Nanobody variants against a plasmid stabilization protein

The target was a plasmid stabilization protein from Campylobacterales.

Target sequence: MQIVRSRGYLLDLQEIMEYIAKDSLEQAFKFEMDLDSKINKLDYMPYKCRKSIYFDDKNIRDLIFKGYVVTYRIESDKIMVIAIIKYRNYREES

Starting nanobody, numbered sequentially along the chain: EVQLVESGGGVVQPGGSLRLSCAASGFTFSNSYMFWYRQAAGIERELIAFISPLGLAMYVDSVKGRFTISRDNSENTMYLQMNSLRAEDTGLYYCAADPKQSSSGKYETYWGQGTLVTVSS

Structure prediction before any mutation:
Amino acid sequence: MQIVRSRGYLLDLQEIMEYIAKDSLEQAFKFEMDLDSKINKLDYMPYKCRKSIYFDDKNIRDLIFKGYVVTYRIESDKIMVIAIIKYRNYREES
Amino acid sequence: EVQLVESGGGVVQPGGSLRLSCAASGFTFSNSYMFWYRQAAGIERELIAFISPLGLAMYVDSVKGRFTISRDNSENTMYLQMNSLRAEDTGLYYCAADPKQSSSGKYETYWGQGTLVTVSS
């Protein structure tokens, strides 16, 4: 099963990495490396992560990573990685 | 055997441009994180930019907006386009790679020999 990263995800990720890089470029590198390793394992058990709180669709899942949420969709021949957002924004709070 | 060969260094006036290349062999380039470091006289080597296997590029603040890192997986080559060069950009520029490691293996950083960039009037 192929893992595909959407443009929206890549733009989200770049913004997060730029935030981290203000403190340390090496930490930004390690963040992406560790995240990419987790994402590349999604094809093993795609439904293991929880159903997304943002969508009423069992094929849309949320991966929690270091205070962030990666939302992805399971399709017949691929996993589409849609977005990454900060965990605080993930919860609906006033 | 892993080899990284930098080229494109030289002498340039302030405000000028240079394009560095890093030709890679001996590993799967498309799966690797690629880095540019620079070293000024009397200073430790510093990471200034990297590009992920996904093509995401990150930079230190001092070069952001002036330098562009890129990769061409079909040519196994990484580039650094350096614009608006300043005297403080003078130094030895190194290409580095962390080939992806599986199971229990550690990433090991491989280094090129460096290419010299001198920015002077």

All structures and outcomes described here were predicted by a model, and none was measured in an experiment.

The first variant put aspartate in place of Leu56, in the binder's CDR2, and was predicted to be strongly deleterious relative to the starting design. Leu56 had rested against the target's Leu13, whereas the variant could not be placed on the target with confidence. A charged carboxylate was probably a poor partner for that greasy surface. The starting design remained the incumbent, the best design so far.

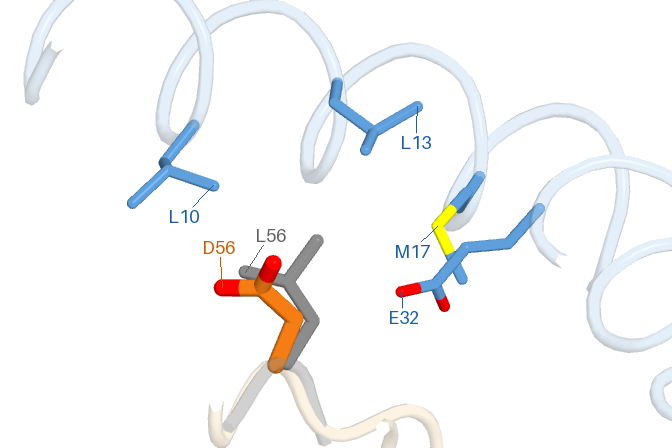
Aspartate (orange) in place of Leu56 (gray), overlaid on the incumbent's pose, with target residues Leu10, Leu13, Met17 and Glu32 in blue. Only one of the repeated predictions is pictured each time, with dashes for its possible hydrogen bonds; the text follows the consensus of the predictions, so the two can differ.

Histidine in place of Phe50 and arginine in place of Leu54, both in CDR2, were together predicted to be highly deleterious. Phe50 had lain against the target's Met17, Leu25, Ala28 and Phe29, and Leu54 against its Arg5 and Leu10. No reliable complex emerged. A polar ring in a hydrophobic patch or a positive charge beside Arg5 could each have been responsible.

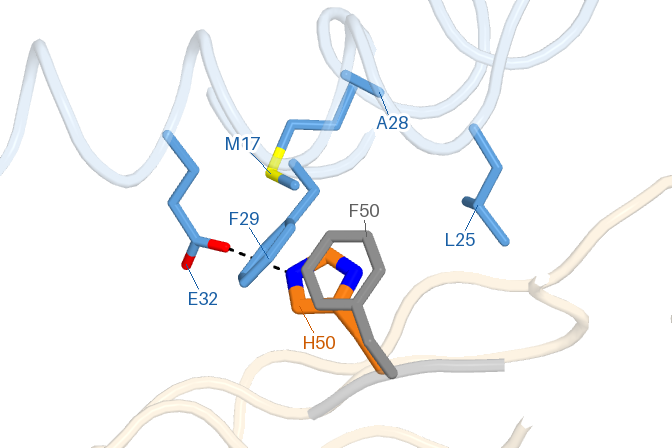
Histidine in place of Phe50, with target residues Met17, Leu25, Ala28 and Phe29.

With tyrosine in place of Ser52 in CDR2, the predicted effect was severely deleterious. The serine had formed a hydrogen bond with the target's Glu32, and the variant's position was uncertain. Tyrosine also carries a hydroxyl, but at the end of a large ring that may not have fitted.

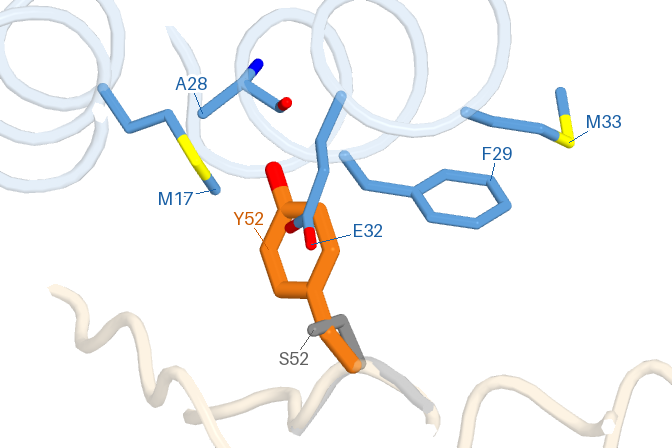
Tyrosine in place of Ser52, overlaid on the incumbent's pose, with target residues Phe29, Glu32 and Met33.

The next variant combined phenylalanine in place of Tyr33 in CDR1 with arginine in place of Phe50, and was predicted to be strongly deleterious. Tyr33 had contacted the target's Phe29, Glu32 and Met33, and hydrogen-bonded to the Met33 backbone. The variant had no dependable docked structure. It both removed that hydroxyl and brought charge to a nonpolar patch, so the costs could not be separated.

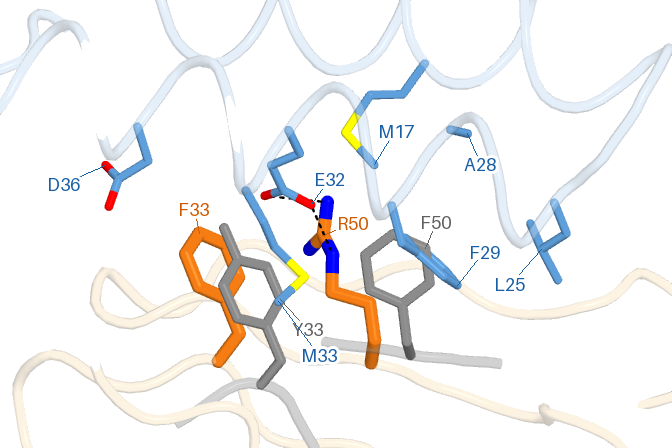
Phenylalanine in place of Tyr33 and arginine in place of Phe50, with target residues Met17, Leu25, Phe29, Glu32 and Met33.

Leucine in place of Met58 in CDR2 was predicted to be neutral. Leucine kept methionine's contacts with the target's Met17, Glu18 and Leu25 but lost the one with Gln14, which instead hydrogen-bonded to the backbone of binder Ala57. One aliphatic side chain apparently stood in for another, and the incumbent stayed.

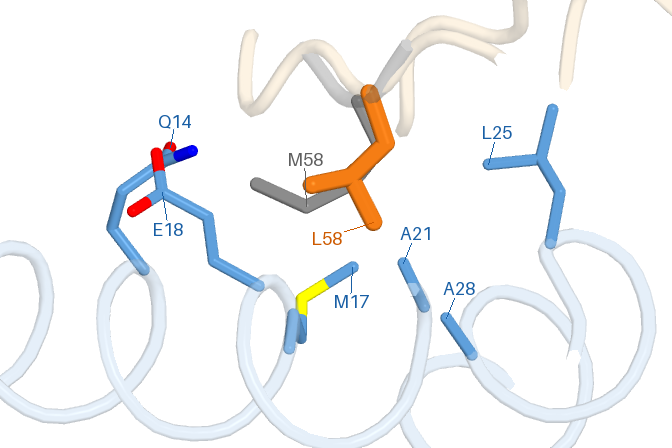
Leucine in place of Met58, with target residues Gln14, Met17, Glu18 and Leu25.

For methionine in place of Tyr59 in CDR2, the prediction was neutral, and the edit was not kept. Both side chains only grazed the target's Leu25, which suggested that little depended on this position.

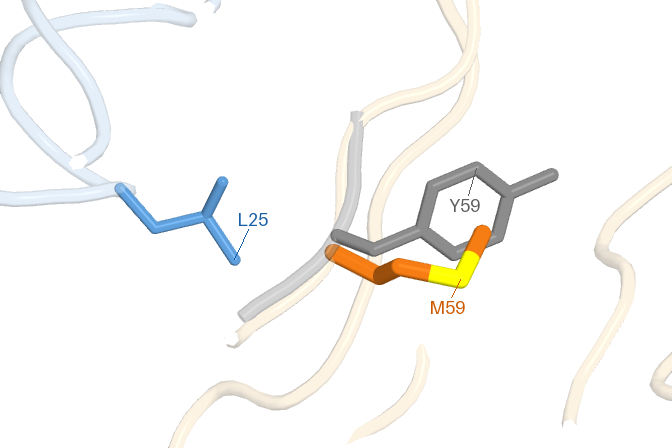
Methionine in place of Tyr59, with target residue Leu25.

Tyrosine in place of Phe35 in CDR1, paired with arginine in place of Phe50, was predicted to be deleterious. Both phenylalanines had pressed against the target's Phe29, and no trustworthy placement was found without them. Added polarity probably suited this hydrophobic surface poorly, although neither edit was tested alone.

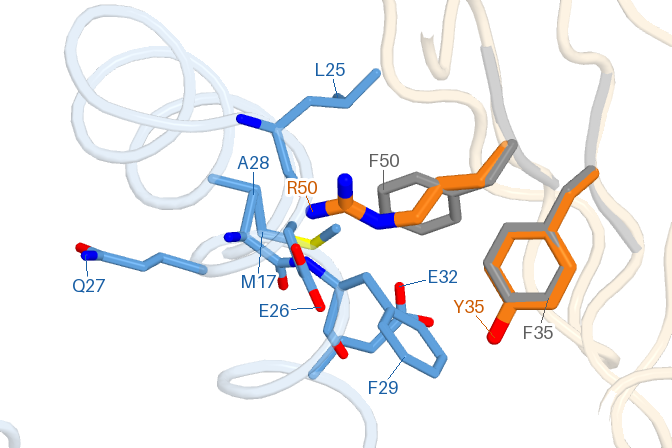
Tyrosine in place of Phe35 and arginine in place of Phe50, overlaid on the incumbent's pose, with target residues Met17, Leu25, Ala28 and Phe29.

A variant with asparagine in place of Tyr33 and glutamate in place of Lys100, in CDR3, was predicted to be highly deleterious. Its arrangement on the target was unresolved. Lys100 had only brushed the target's Asn40, so losing the tyrosine ring against target Phe29, Glu32 and Met33 seemed the likelier cause, though the charge reversal may have contributed.

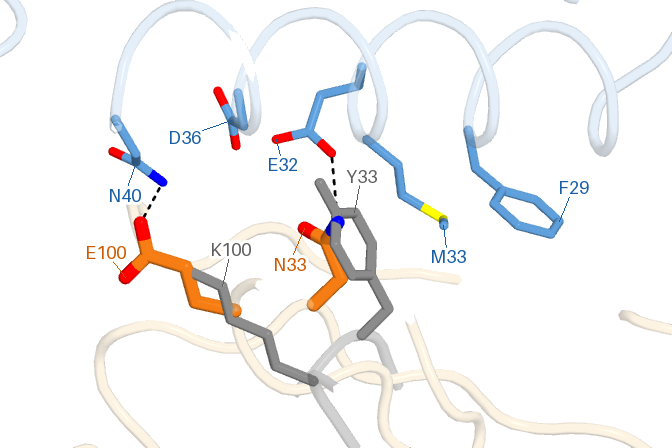
Asparagine in place of Tyr33 and glutamate in place of Lys100, with target residues Phe29, Glu32, Met33 and Asn40.

Isoleucine in place of Leu56 was predicted to be beneficial. It retained leucine's contact with the target's Leu13 and also reached Met17, while binder Tyr33 gained a hydrogen bond to target Asp36. Unlike aspartate, isoleucine kept the position hydrophobic, and its branching may have fitted the helix better. This variant became the incumbent.

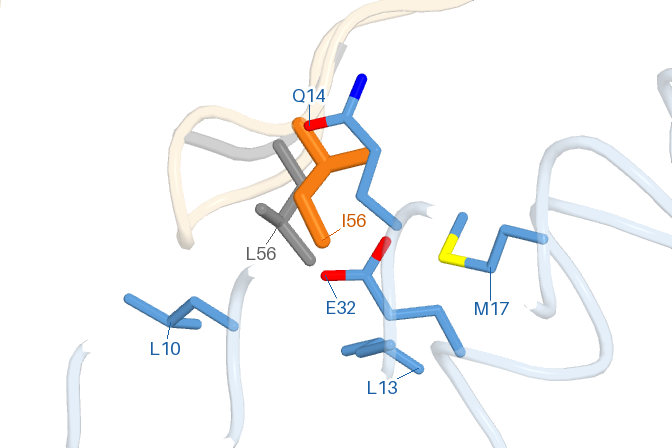
Isoleucine in place of Leu56, with target residues Leu10, Leu13, Gln14 and Met17.

Histidine in place of both Leu54 in CDR2 and Gly105 in CDR3 had a beneficial predicted effect. His54 preserved the packing against the target's Arg5 and Leu10 and added a hydrogen bond to Asp36, which leucine's side chain cannot make. His105 lightly touched target Ser37, where glycine had made no stable contact, and binder Tyr107 gained packing against target Lys30 and a hydrogen bond to Asp34. Neither edit could be credited alone, and both were carried forward.

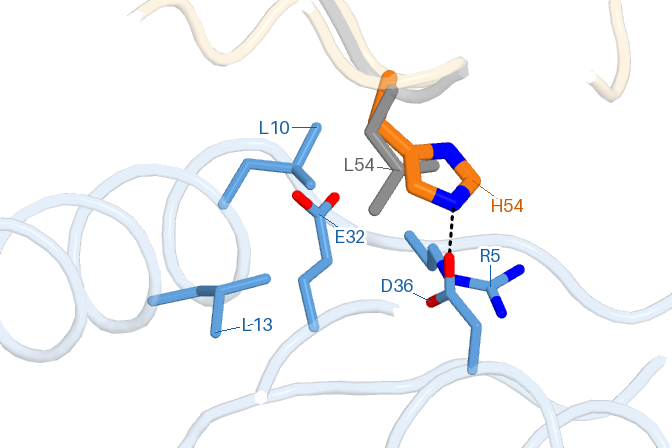
Histidine in place of Leu54, with target residues Arg5, Leu10 and Asp36.

On this incumbent, leucine in place of Tyr107 in CDR3 was predicted to be deleterious. Leucine still met the target's Lys30 and Met33 and added Phe29, but lost the packing and hydrogen bond with Asp34. Binder Asp98 also lost its packing against target Met33. Those losses apparently outweighed the gains, including a contact between binder Met58 and target Leu25.

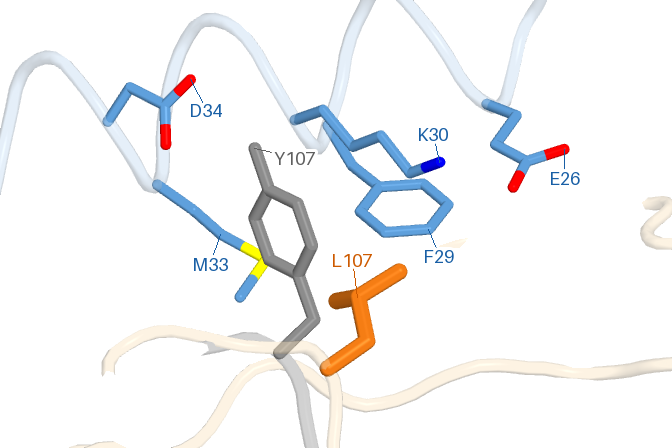
Leucine in place of Tyr107, with target residues Phe29, Lys30, Met33 and Asp34.

Phenylalanine in place of Met58 came with valine in place of Lys100, and the pair was predicted to be severely deleterious. Met58 had fitted against the target's Gln14, Met17 and Glu18, while Lys100 had merely skimmed its Met33. The variant yielded no credible complex. A rigid ring may have been too bulky at position 58, but a role for valine could not be excluded.

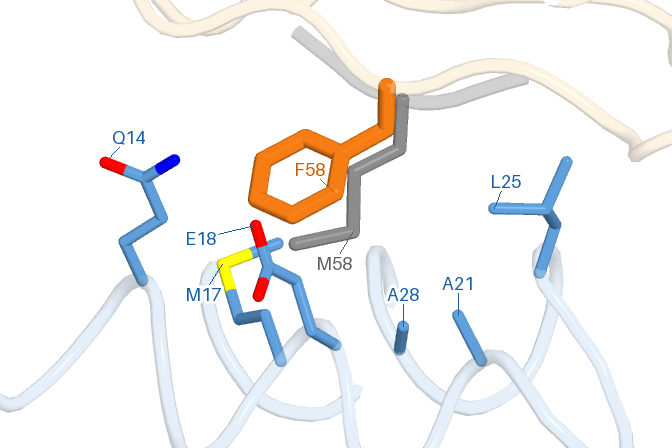
Phenylalanine in place of Met58, with target residues Gln14, Met17, Glu18 and Leu25.

Isoleucine in place of Ala57 and leucine in place of Met58, neighbors in CDR2, were jointly predicted to be beneficial. Ala57 had lacked a lasting contact, whereas the Ile57 backbone hydrogen-bonded to the target's Gln14. Leu58 left Gln14, kept target Met17 and Glu18, and added Leu25 and Ala28. Binder Ile56 reached target Glu32, while binder Phe50 lost its contacts with Met17, Leu25 and Ala28.

Leucine alone had been neutral in the starting design, despite a similar backbone bond, so the gain may have depended on Ile57 or on the edits adopted since. Both edits entered the incumbent.

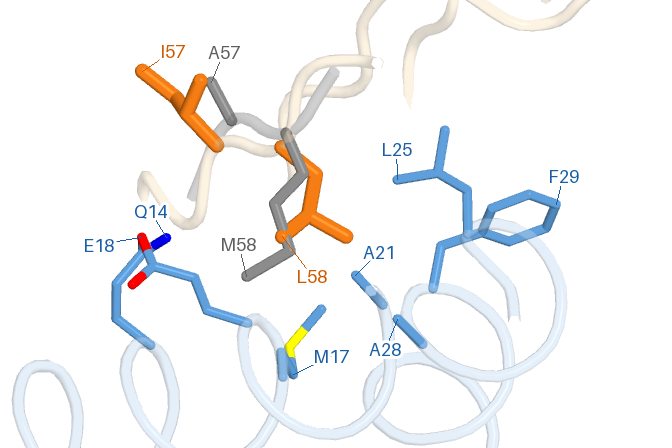
Isoleucine in place of Ala57 and leucine in place of Met58, with target residues Gln14, Met17, Glu18, Leu25 and Ala28.

In CDR3, alanine in place of Asp98 together with phenylalanine in place of Tyr107 was predicted to be deleterious. Alanine scarcely reached the target's Met33, on which aspartate had rested. Phe107 kept Met33 but lost target Lys30 and Asp34, including the hydrogen bond. Elsewhere, binder Phe50 regained target Met17, and binder Leu58 lost target Ala28. As with leucine at 107, the missing hydroxyl was a plausible cause, although it was not isolated.

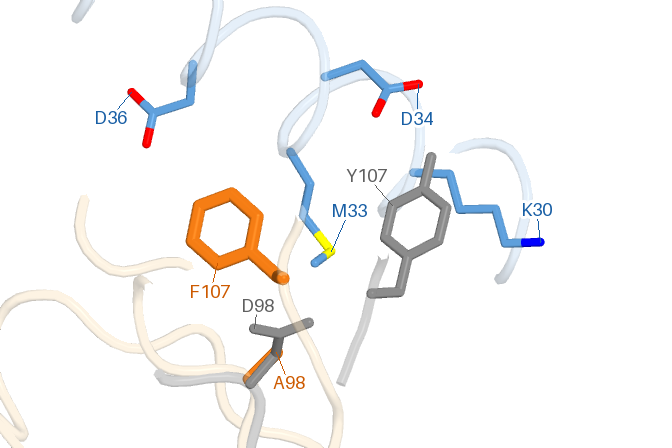
Alanine in place of Asp98 and phenylalanine in place of Tyr107, with target residues Lys30, Met33 and Asp34.

Glutamine in place of His54 was predicted to be neutral. It stayed against the target's Arg5 but lacked histidine's hydrogen bond to Asp36, suggesting that this bond was dispensable. The incumbent kept histidine.

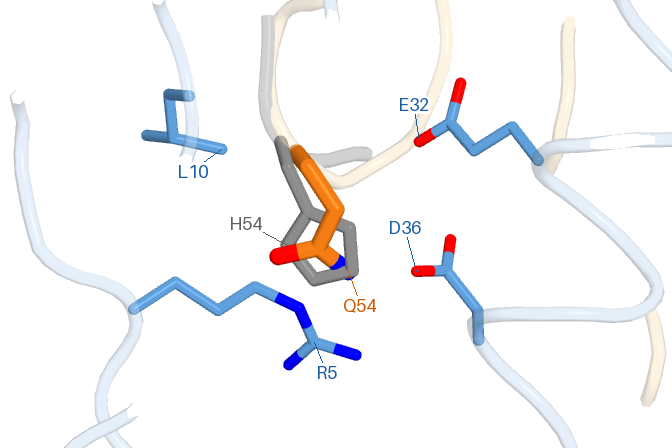
Glutamine in place of His54, with target residues Arg5, Leu10, Glu32 and Asp36.

For leucine in place of Gly55 with isoleucine in place of Tyr59, both in CDR2, the predicted effect was neutral. Position 55 remained at the fringe of target Gln14, and position 59 lost its faint contact with target Leu25. Binder Leu58 gained target Phe29, while His54 lost its bond to target Asp36. The edited positions appeared peripheral, and neither edit was retained.

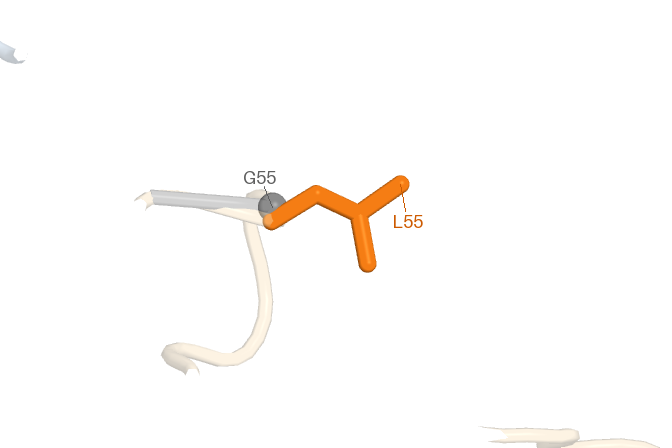
Leucine in place of Gly55, with no target residue near enough to be drawn.

Arginine in place of Tyr33 and phenylalanine in place of Tyr59 were predicted to be strongly deleterious in combination. Tyr33 had contacted the target's Glu32 and Met33 and hydrogen-bonded to Asp36. Arginine kept Met33 and formed salt bridges with both acids, position 59 still only grazed target Leu25, and binder Leu47 gained target Glu26. Those contacts did not explain the result. However, binder Ser52 and Ile56 lost their interactions with Glu32, and Leu58 lost target Ala28, so arginine may have disturbed the fit of CDR2. The incumbent stood.

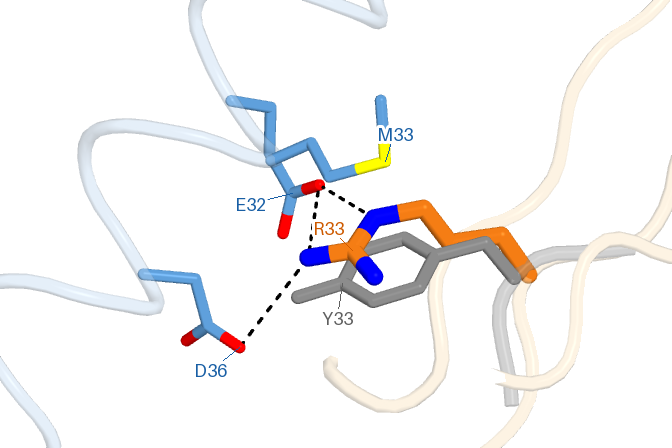
Arginine in place of Tyr33, with target residues Glu32, Met33 and Asp36.

The best design overall carried His54, Ile56, Ile57, Leu58 and His105. Together these edits were predicted to be strongly beneficial relative to the start, and the interface was modelled with confidence.

Final sequence: EVQLVESGGGVVQPGGSLRLSCAASGFTFSNSYMFWYRQAAGIERELIAFISPHGIILYVDSVKGRFTISRDNSENTMYLQMNSLRAEDTGLYYCAADPKQSSSHKYETYWGQGTLVTVSS

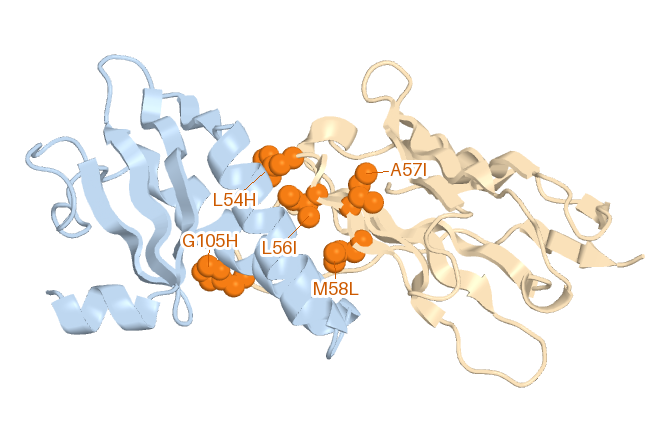
The whole final complex, with the target in pale blue, the binder in pale orange and the side chains that differ from the start as orange spheres.

The predictions favored a binder that covered the target's helical, hydrophobic surface with nonpolar side chains. Binder Ile56 lay against target Leu10, Leu13 and Met17, and Leu58 against target Met17, Leu25 and Ala28, with the Ile57 backbone bonded to target Gln14. Binder Phe35 and Phe50 met target Phe29, while framework Leu47 and Val60 covered target Leu25.

For the target's acidic residues, the predictions favored uncharged hydroxyl groups: binder Tyr33 for Asp36, a small Ser52 for Glu32 and Tyr107 for Asp34. Both tyrosines also joined binder Asp98 and Lys100 around target Met33. Position 54 accepted histidine or glutamine, and positions 55 and 59 appeared tolerant.

The predictions argued against aspartate at 56, a bulky ring at 52 and giving up tyrosine at 107. On the less certain evidence of paired edits, they also disfavored polar or charged residues at 50, an aromatic ring at 58 and replacing Tyr33, even with a residue that formed salt bridges.